Reading a designed interface on a GIY-YIG domain protein, one candidate at a time

The target is a GIY-YIG domain-containing protein from Xenopus laevis, and the binder is a designed miniprotein of three helices. Structures and outcomes alike are inferred by a structure prediction model from how it judges the interface; nothing here is measured.

Target sequence: MYRCKGCAQCRYVLTGPVFDHPHRDQKYQIRGYNTCDTNFAVYMLVCPCGLVYVGETTQKVKDRFSQHRSTIHTGNRSLSVSRHCLEQGHTSDELKFRVIQHVPPLKRGGDRALALKRAEVKWIDRLGTLSPQGLNRDFDLHLFL

Starting binder sequence: NKNFWKDVEYLKELIPKIENPKLAKLFKKLLEEVIKEGGGGDEEDIAILIRIIKRIIALRKQQ

The two are predicted to dock like this:
Amino acid sequence: MYRCKGCAQCRYVLTGPVFDHPHRDQKYQIRGYNTCDTNFAVYMLVCPCGLVYVGETTQKVKDRFSQHRSTIHTGNRSLSVSRHCLEQGHTSDELKFRVIQHVPPLKRGGDRALALKRAEVKWIDRLGTLSPQGLNRDFDLHLFL
Amino acid sequence: NKNFWKDVEYLKELIPKIENPKLAKLFKKLLEEVIKEGGGGDEEDIAILIRIIKRIIALRKQQ
């Protein structure tokens, strides 16, 4: 993933063409050119404690990441990431992110948002991000945050 | 592949055990998409869905 070099979220981007599995000695390639402006993306949030959240967005990932940071500094305890950060004393400035997959428009049409959710579920399984090993909870799968 | 369709039937048995109706609806839609694509390469995806649902069910039972 690369910085767009024109937004307030660039400083929080985890750059590079690869990322590590959070629990195993395994590396993954990030396909394509992805930036802060990528939409229809599966993304990874990395907490300073090393716990990982996997999410999806139809919006630009920079806008979704800004929403995650906002939930932390406004004190919203009802969402998975913000609850963890508030309980552990992590600030909104300590959270980092990357796009791990872009879901392109479907060649024959169909439900692109469902394809995006399918990709998110696959990454949650691969990376083992359900609680307690990561920050994902089961209801996150039907919410946008 | 007969193992694919056995996994499809197993997944159909698991989905009703999900307590959250919106989450159960999501997994029904995901299963329909995998079936629509046919058995030609989605054996991994069915296995993933089964693993995730089993984990969700197990986590709720530990409450």

In the starting model, the binder's second and third helices lie against the target, while its first helix makes no listed contact. Leu23, Leu26, Phe27 and Leu30 on helix 2 meet the target's Leu114, Leu141 and nearby side chains. Around that greasy core sit charged pairs: binder Glu37, Asp42 and Asp45 with target Arg118, Asp45 also with target Lys122, Arg51 with target Asp125, and Arg60 with target Asp138. Each candidate below changes the baseline, which is the best design so far. Try to guess each answer before reading it.

1. Q: Leucine 30 to phenylalanine alters a helix 2 residue resting on the target's Leu114 and Arg118. Arginine 51 to lysine alters a helix 3 residue in a salt bridge with the target's Asp125. Does this pair improve binding to the target?
A: No, it is predicted to make binding much worse. Phe30 keeps both contacts and adds target Lys117, and Lys51 keeps its salt bridge. The losses lie elsewhere: Asn20 and Lys22 let go of target His142, and Leu23 of target Asp138. Perhaps the larger ring shifts the helix, but the pair can't be separated.

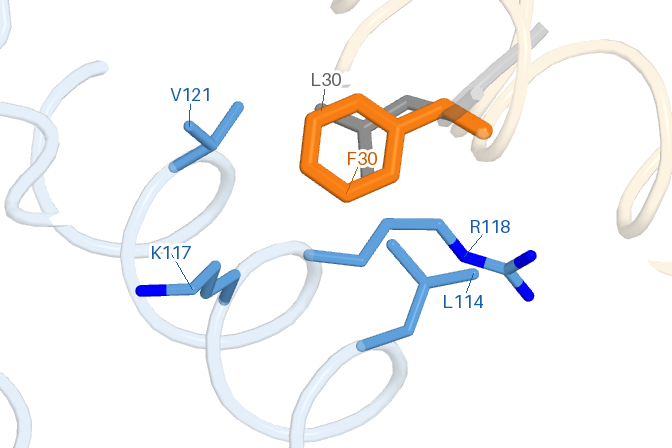
Leucine 30 to phenylalanine, with the target's Leu114, Lys117, Arg118 and Val121; the old side chain is gray, the new one orange and the target's residues blue. These views use one predicted model apiece and draw its polar contacts as dashes; the description keeps to bonds found in a majority of the models.

2. Q: On helix 2, phenylalanine 27 to tyrosine changes a residue lying against the target's Leu141, and glutamate 33 to lysine changes one lying against the target's Leu114. Rate this pair: helps, hurts, or neutral?
A: Hurts, and badly, by the model's prediction. The binder no longer settles into a dependable position, so there are no new contacts to read. Tyrosine's added hydroxyl may sit poorly beside greasy Leu141, though lysine 33 could equally be at fault.

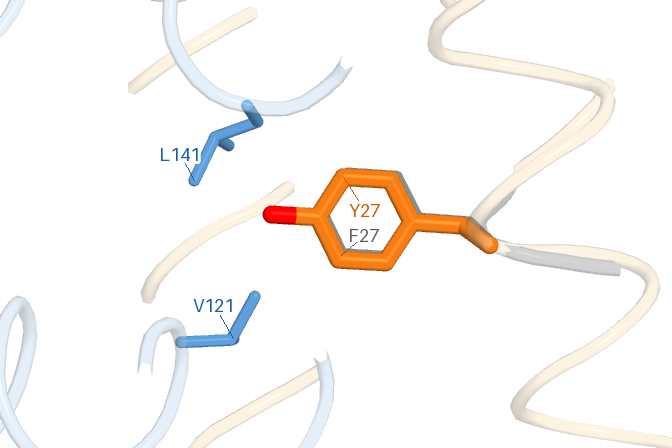
Phenylalanine 27 to tyrosine, laid onto the earlier design's pose, with the target's Val121 and Leu141.

3. Q: Glutamate 33 to proline replaces the residue beside the target's Leu114, and isoleucine 52 to leucine replaces a helix 3 residue set against the target's Ile124 and Asp125. True or false: together these mutations make the binder a weaker binder of the target?
A: True; it is predicted to become much weaker. Pro33 only grazes target Arg118, Leu52 trades Ile124 for target Val121, and Phe27 loses Leu141. Proline fits poorly inside a helix, which may be part of the trouble.

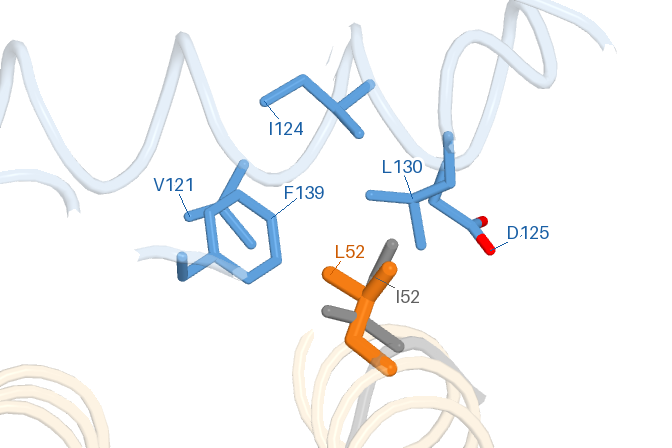
Isoleucine 52 to leucine, with the target's Val121, Ile124, Asp125, Leu130 and Phe139.

4. Q: Four mutations arrive together. Leucine 23 to methionine starts from contacts with the target's Asp138 and Leu141, and leucine 30 to tyrosine from Leu114 and Arg118. Aspartate 45 to serine starts from salt bridges with target Arg118 and Lys122, and leucine 59 to isoleucine from a light touch on Ser131. Does this set undermine what the baseline already does well against the target?
A: Yes, the model expects it to undermine it severely. Met23 loses Leu141, Tyr30 swaps Leu114 for target Val121, and Ile59 still only grazes the surface. Ser45 loses both salt bridges, as expected of a side chain without charge. New salt bridges from Glu33 to target Arg118 and Glu44 to target Arg126 don't make up for the set's cost.

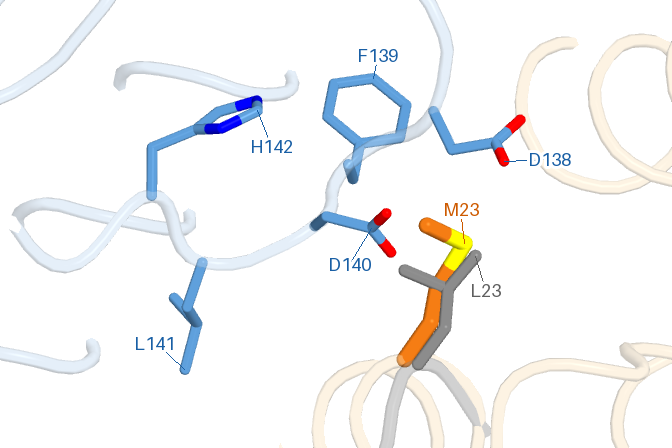
Leucine 23 to methionine, with the target's Asp138, Phe139, Asp140, Leu141 and His142.

5. Q: Leucine 26 to threonine changes a residue nestled against the target's Lys117 and Leu141. Glutamate 33 to arginine changes the one beside Leu114. Categorise this pair: affinity-enhancing, affinity-reducing, or affinity-neutral.
A: Affinity-reducing, by prediction. Thr26 keeps Lys117 but loses Leu141, while Arg33 ends up near target Arg118, where like charges should repel. Phe27 gains target Val121, and Asn20 loses its hydrogen bond to target His142.

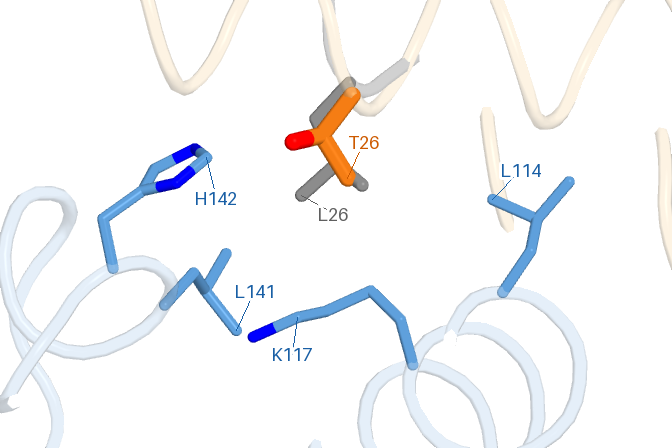
Leucine 26 to threonine, with the target's Leu114, Lys117, Leu141 and His142.

6. Q: Glutamate 33 to threonine starts beside the target's Leu114, glutamate 37 to methionine from a salt bridge with Arg118, isoleucine 48 to valine from contacts with Lys122 and Asp125, and leucine 59 to glycine from a light touch on Ser131. Were the binder to carry all four, how would it fare against the target relative to the baseline?
A: Likely far worse, on the model's reckoning. Thr33 merely brushes Leu114, and Gly59 reaches nothing steadily. Val48 keeps its contacts and adds target Val121. Met37 still lies against Arg118 but, being uncharged, can't keep the salt bridge, a plausible part of the loss.

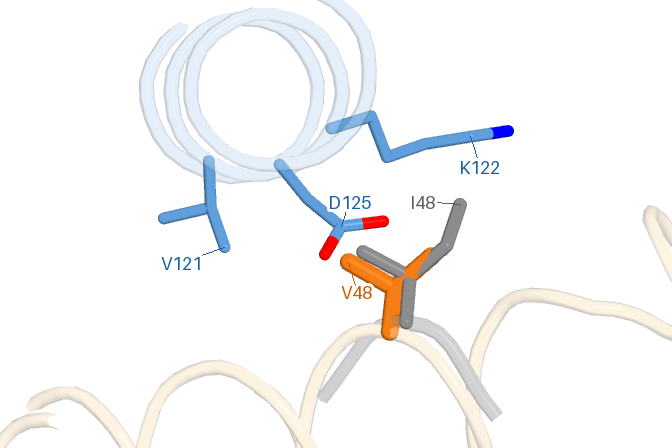
Isoleucine 48 to valine, with the target's Val121, Lys122 and Asp125.

7. Q: Leucine 23 to isoleucine starts from the target's Asp138 and Leu141, and glutamate 37 to aspartate from a salt bridge with Arg118. Arginine 55 to glutamine starts from contact with Leu130 and a hydrogen bond to Gln133, and arginine 60 to glutamine from a salt bridge with Asp138. Does this set improve binding to the target?
A: No, it is predicted to be roughly neutral, and the baseline stays. Asp37 keeps its salt bridge, as its matching charge would allow. Ile23 loses Leu141, Gln55 loses its hydrogen bond, and Gln60 only skims Asp138. The contacts don't explain why these losses cost so little.

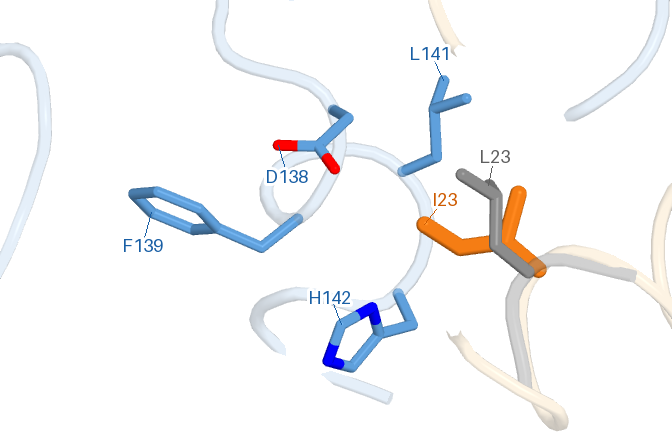
Leucine 23 to isoleucine, with the target's Asp138, Phe139, Leu141 and His142.

8. Q: Lysine 22 to asparagine starts beside the target's His142, lysine 29 to isoleucine beside Leu114, and glutamate 37 to glutamine in a salt bridge with Arg118. Arginine 55 to histidine starts against Leu130, with a hydrogen bond to Gln133. Rate this set: helps, hurts, or neutral?
A: Hurts, with a large predicted loss. Asn22 and Ile29 keep their contacts, and His55 stays on Leu130 while its side chain bonds to the backbone of target Ser131. Gln37, having no charge, loses the salt bridge, which may contribute. Asp42 also loses its salt bridge with Arg118, and Leu30 its contact with Leu114.

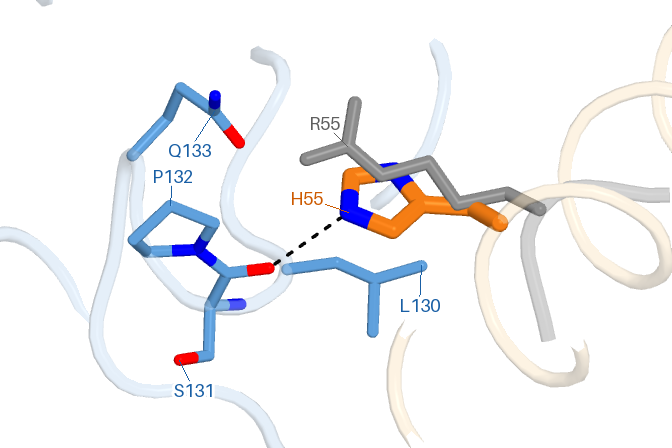
Arginine 55 to histidine, with the target's Leu130, Ser131, Pro132 and Gln133.

9. Q: Lysine 29 to arginine and glutamate 33 to aspartate both start beside the target's Leu114. Glutamate 32 to aspartate starts with no steady contact, and leucine 59 to methionine with a light touch on Ser131. True or false: this set makes the binder a weaker binder of the target?
A: False; it is predicted to become a stronger binder, and all four mutations enter the baseline. Arg29 now forms a salt bridge with target Asp111, and Asp33 forms one with target Arg118, plus a hydrogen bond from its own backbone. Both keep Leu114. Asp32 still touches nothing, and Met59 only brushes Ser131 and Asp138. The new pairs of opposite charge probably help, though the set was never split.

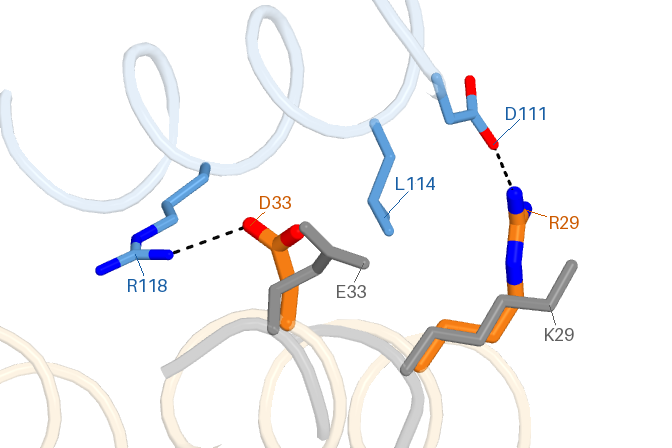
Glutamate 33 to aspartate and lysine 29 to arginine, with the target's Asp111, Leu114 and Arg118.

10. Q: Leucine 23 to isoleucine starts from the target's Asp138, Leu141 and His142, and arginine 29 to glutamate from its salt bridge with Asp111 and contact with Leu114. Leucine 30 to methionine starts from Leu114 and Arg118, and arginine 60 to glutamate from a salt bridge with Asp138. Does this set undermine what the baseline already does well against the target?
A: Yes, it is predicted to undermine it heavily. Glu29 loses its salt bridge, and Glu60 sits near Asp138; in both places negative now faces negative, a likely source of harm. Ile23 trades Leu141 for target Phe139, and Met30 trades Leu114 for target Val121.

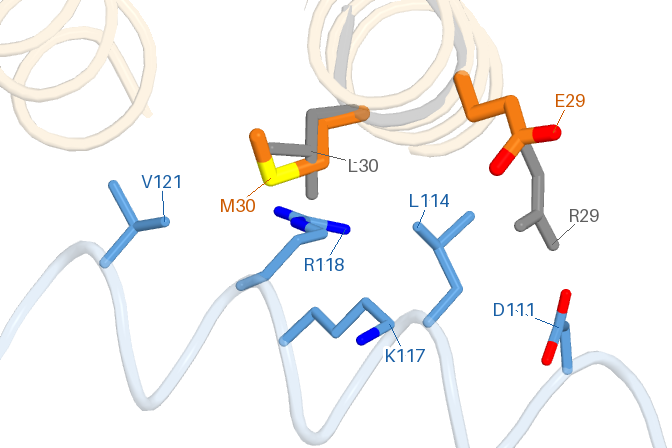
Leucine 30 to methionine and arginine 29 to glutamate, with the target's Asp111, Leu114, Lys117, Arg118 and Val121.

11. Q: Leucine 30 to methionine again starts from the target's Leu114 and Arg118. Aspartate 45 to glutamate starts from salt bridges with Arg118 and Lys122. Categorise this pair: affinity-enhancing, affinity-reducing, or affinity-neutral.
A: Affinity-enhancing, by prediction, and both mutations join the baseline. Met30 gives up Leu114 but reaches target Lys117, Arg118 and Val121. Glu45 keeps both salt bridges, as its unchanged charge allows. Some contacts vanish, including Asp42's salt bridge with Arg118 and Asp33's backbone hydrogen bond, so the contacts alone don't fully account for the gain.

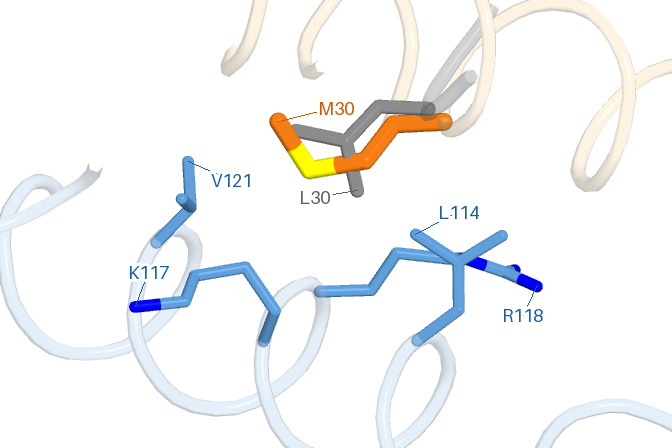
Leucine 30 to methionine, with the target's Leu114, Lys117, Arg118 and Val121.

12. Q: Glycine 41 to glutamate changes a loop residue with no steady contact, and arginine 60 to glutamine changes one in a salt bridge with the target's Asp138. Were the binder to carry both, how would it fare against the target relative to the baseline?
A: Likely worse, the model suggests. Glu41 gains a salt bridge with target Lys122, but Gln60, lacking charge, loses its own and touches nothing steadily. Leu23 also lets go of Asp138 and Leu141, and Ile52 of target Ile124. The lost charge at 60 is a reasonable suspect.

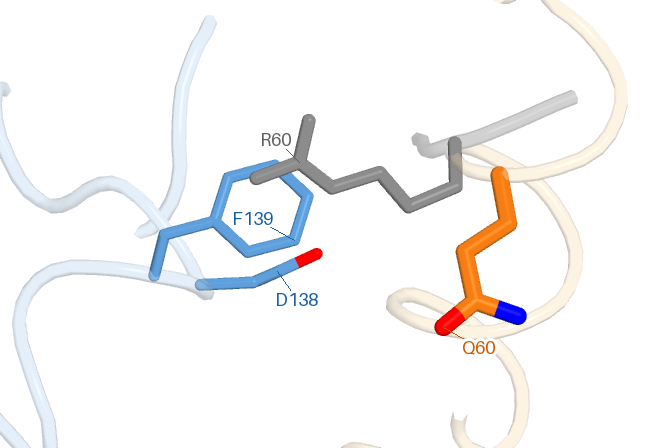
Arginine 60 to glutamine, with the target's Asp138 and Phe139.

13. Q: Glutamate 13 to serine lies on helix 1, away from the target, and lysine 22 to glutamate lies beside the target's His142. Does this pair improve binding to the target?
A: No, it is predicted to be roughly neutral, and the baseline stands. Ser13 still touches nothing, and Glu22 stays against His142, so this contact seems not to depend on lysine's charge. Ile52 loses Ile124, at no clear cost.

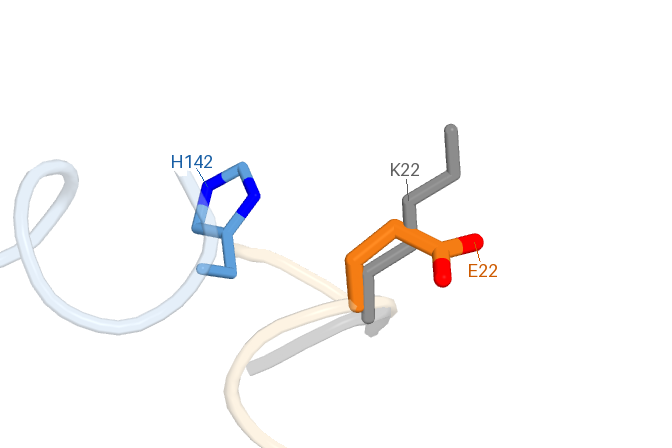
Lysine 22 to glutamate, with the target's His142.

14. Q: Lysine 17 to glutamine on helix 1 and glycine 41 to glutamate in the loop both start without steady contact. Rate this pair: helps, hurts, or neutral?
A: Neutral, by prediction, so the baseline is unchanged. Neither new residue finds a steady partner; the salt bridge Glu41 made with Lys122 earlier doesn't reappear. With no contact made or lost, little change is unsurprising.

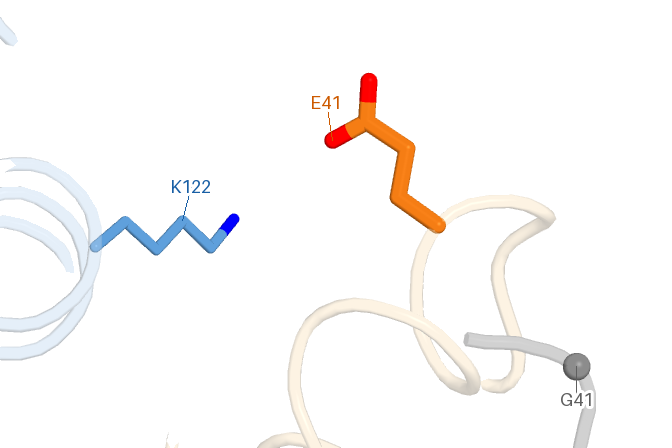
Glycine 41 to glutamate, with the old binder laid onto the new pose and the target's Lys122.

15. Q: Proline 16 to glycine, on helix 1, starts with no target contact, and arginine 60 to glutamine starts from the salt bridge with Asp138. True or false: this pair makes the binder a weaker binder of the target?
A: True; it is predicted to become weaker. Gly16 touches nothing, and neutral Gln60 again loses its salt bridge. Leu23 and Ile56 also lose Asp138, and Phe27 loses Leu141. The missing charge at 60 probably matters, though glycine 16 may have a share.

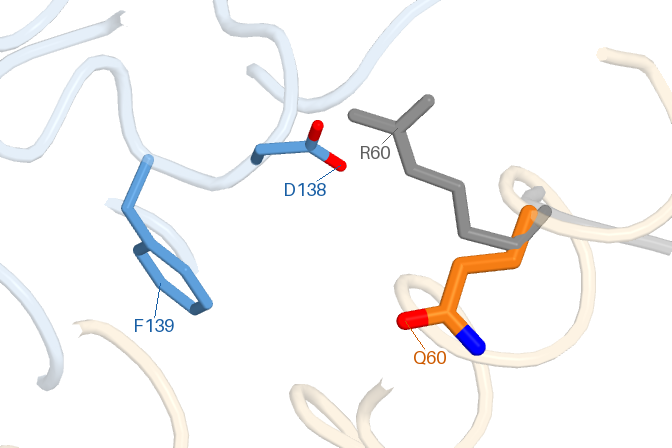
Arginine 60 to glutamine, with the target's Asp138 and Phe139.

16. Q: Phenylalanine 27 to tyrosine starts against the target's Leu141, and arginine 29 to glutamine from its salt bridge with Asp111 and contact with Leu114. Isoleucine 48 to leucine starts against Val121, Lys122 and Asp125, and arginine 60 to lysine from its salt bridge with Asp138. Does this set undermine what the baseline already does well against the target?
A: Yes, it is predicted to undermine it drastically. As with the earlier tyrosine 27, the model finds no placement it trusts, so no new contacts can be described. The hydroxyl near Leu141 is again a possible cause, but four changes are tangled together.

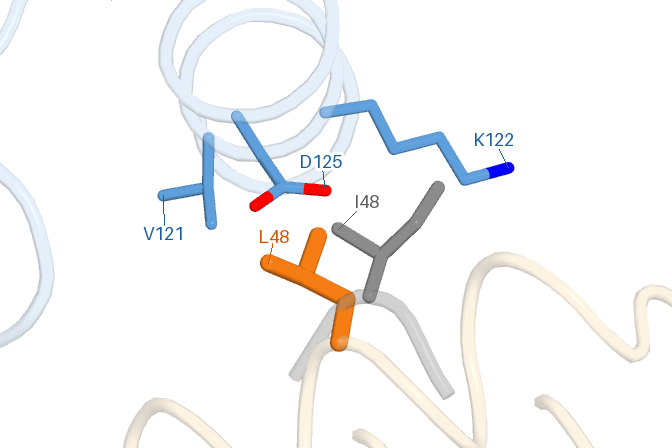
Isoleucine 48 to leucine, with the target's Val121, Lys122 and Asp125.

17. Q: Asparagine 20 to serine changes a loop residue grazing the target's His142, and isoleucine 52 to valine changes one set against Ile124 and Asp125. Categorise this pair: affinity-enhancing, affinity-reducing, or affinity-neutral.
A: Affinity-neutral, by prediction, and the baseline holds. Ser20 still grazes His142, and Val52 moves to target Val121. Valine is smaller but just as greasy, which may be why the swap is tolerated.

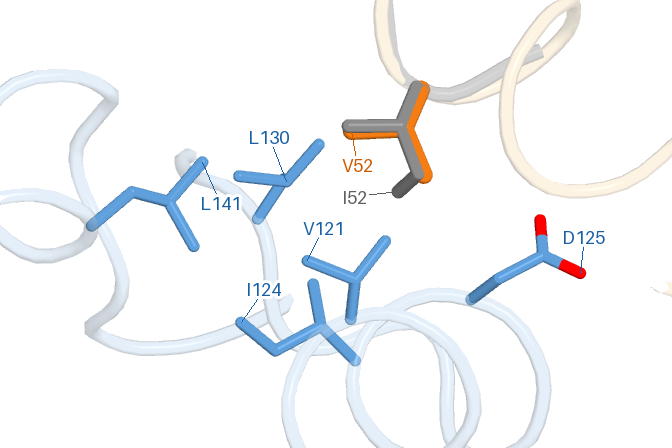
Isoleucine 52 to valine, with the target's Val121, Ile124, Asp125, Leu130 and Leu141.

The best design overall is therefore the baseline set by methionine 30 and glutamate 45, which also carries arginine 29, aspartate 32, aspartate 33 and methionine 59. It is predicted to bind better than the start, and the model is confident in its interface.

Final binder sequence: NKNFWKDVEYLKELIPKIENPKLAKLFKRMLDDVIKEGGGGDEEEIAILIRIIKRIIAMRKQQ

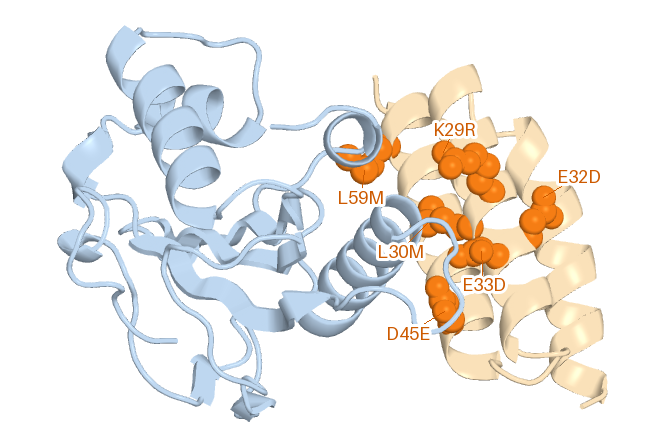
The whole final complex, target pale blue and binder pale orange, with the side chains that differ from the start as orange spheres.

What does this target want from a binder? The predictions favor a greasy strip on helix 2 framed by well-matched charges. Keep phenylalanine at 27 against Leu141: both sets with tyrosine there lost a trusted pose. Leucine at 26 looks sensible, since threonine came with a loss. At 30, methionine belongs to the best design, though it also appeared in a failing set; phenylalanine and tyrosine came only with large losses.

For charge, the predictions favor acids at 33, 37 and 45, facing the target's Arg118 and, from 45, Lys122. Lysine, arginine, proline and threonine at 33 all came in losing sets, as did neutral residues at 37 and 45. Arginine suits 29, facing Asp111, and 60, facing Asp138. Glutamine at 60 came with a loss twice but was tolerated once, and glutamate there puts like charges together. At 52, valine passes where leucine came with a large loss. Positions 20 and 22 look forgiving, although asparagine 22 was part of a failing set. Most candidates mixed several mutations, so these are leanings to test, not rules.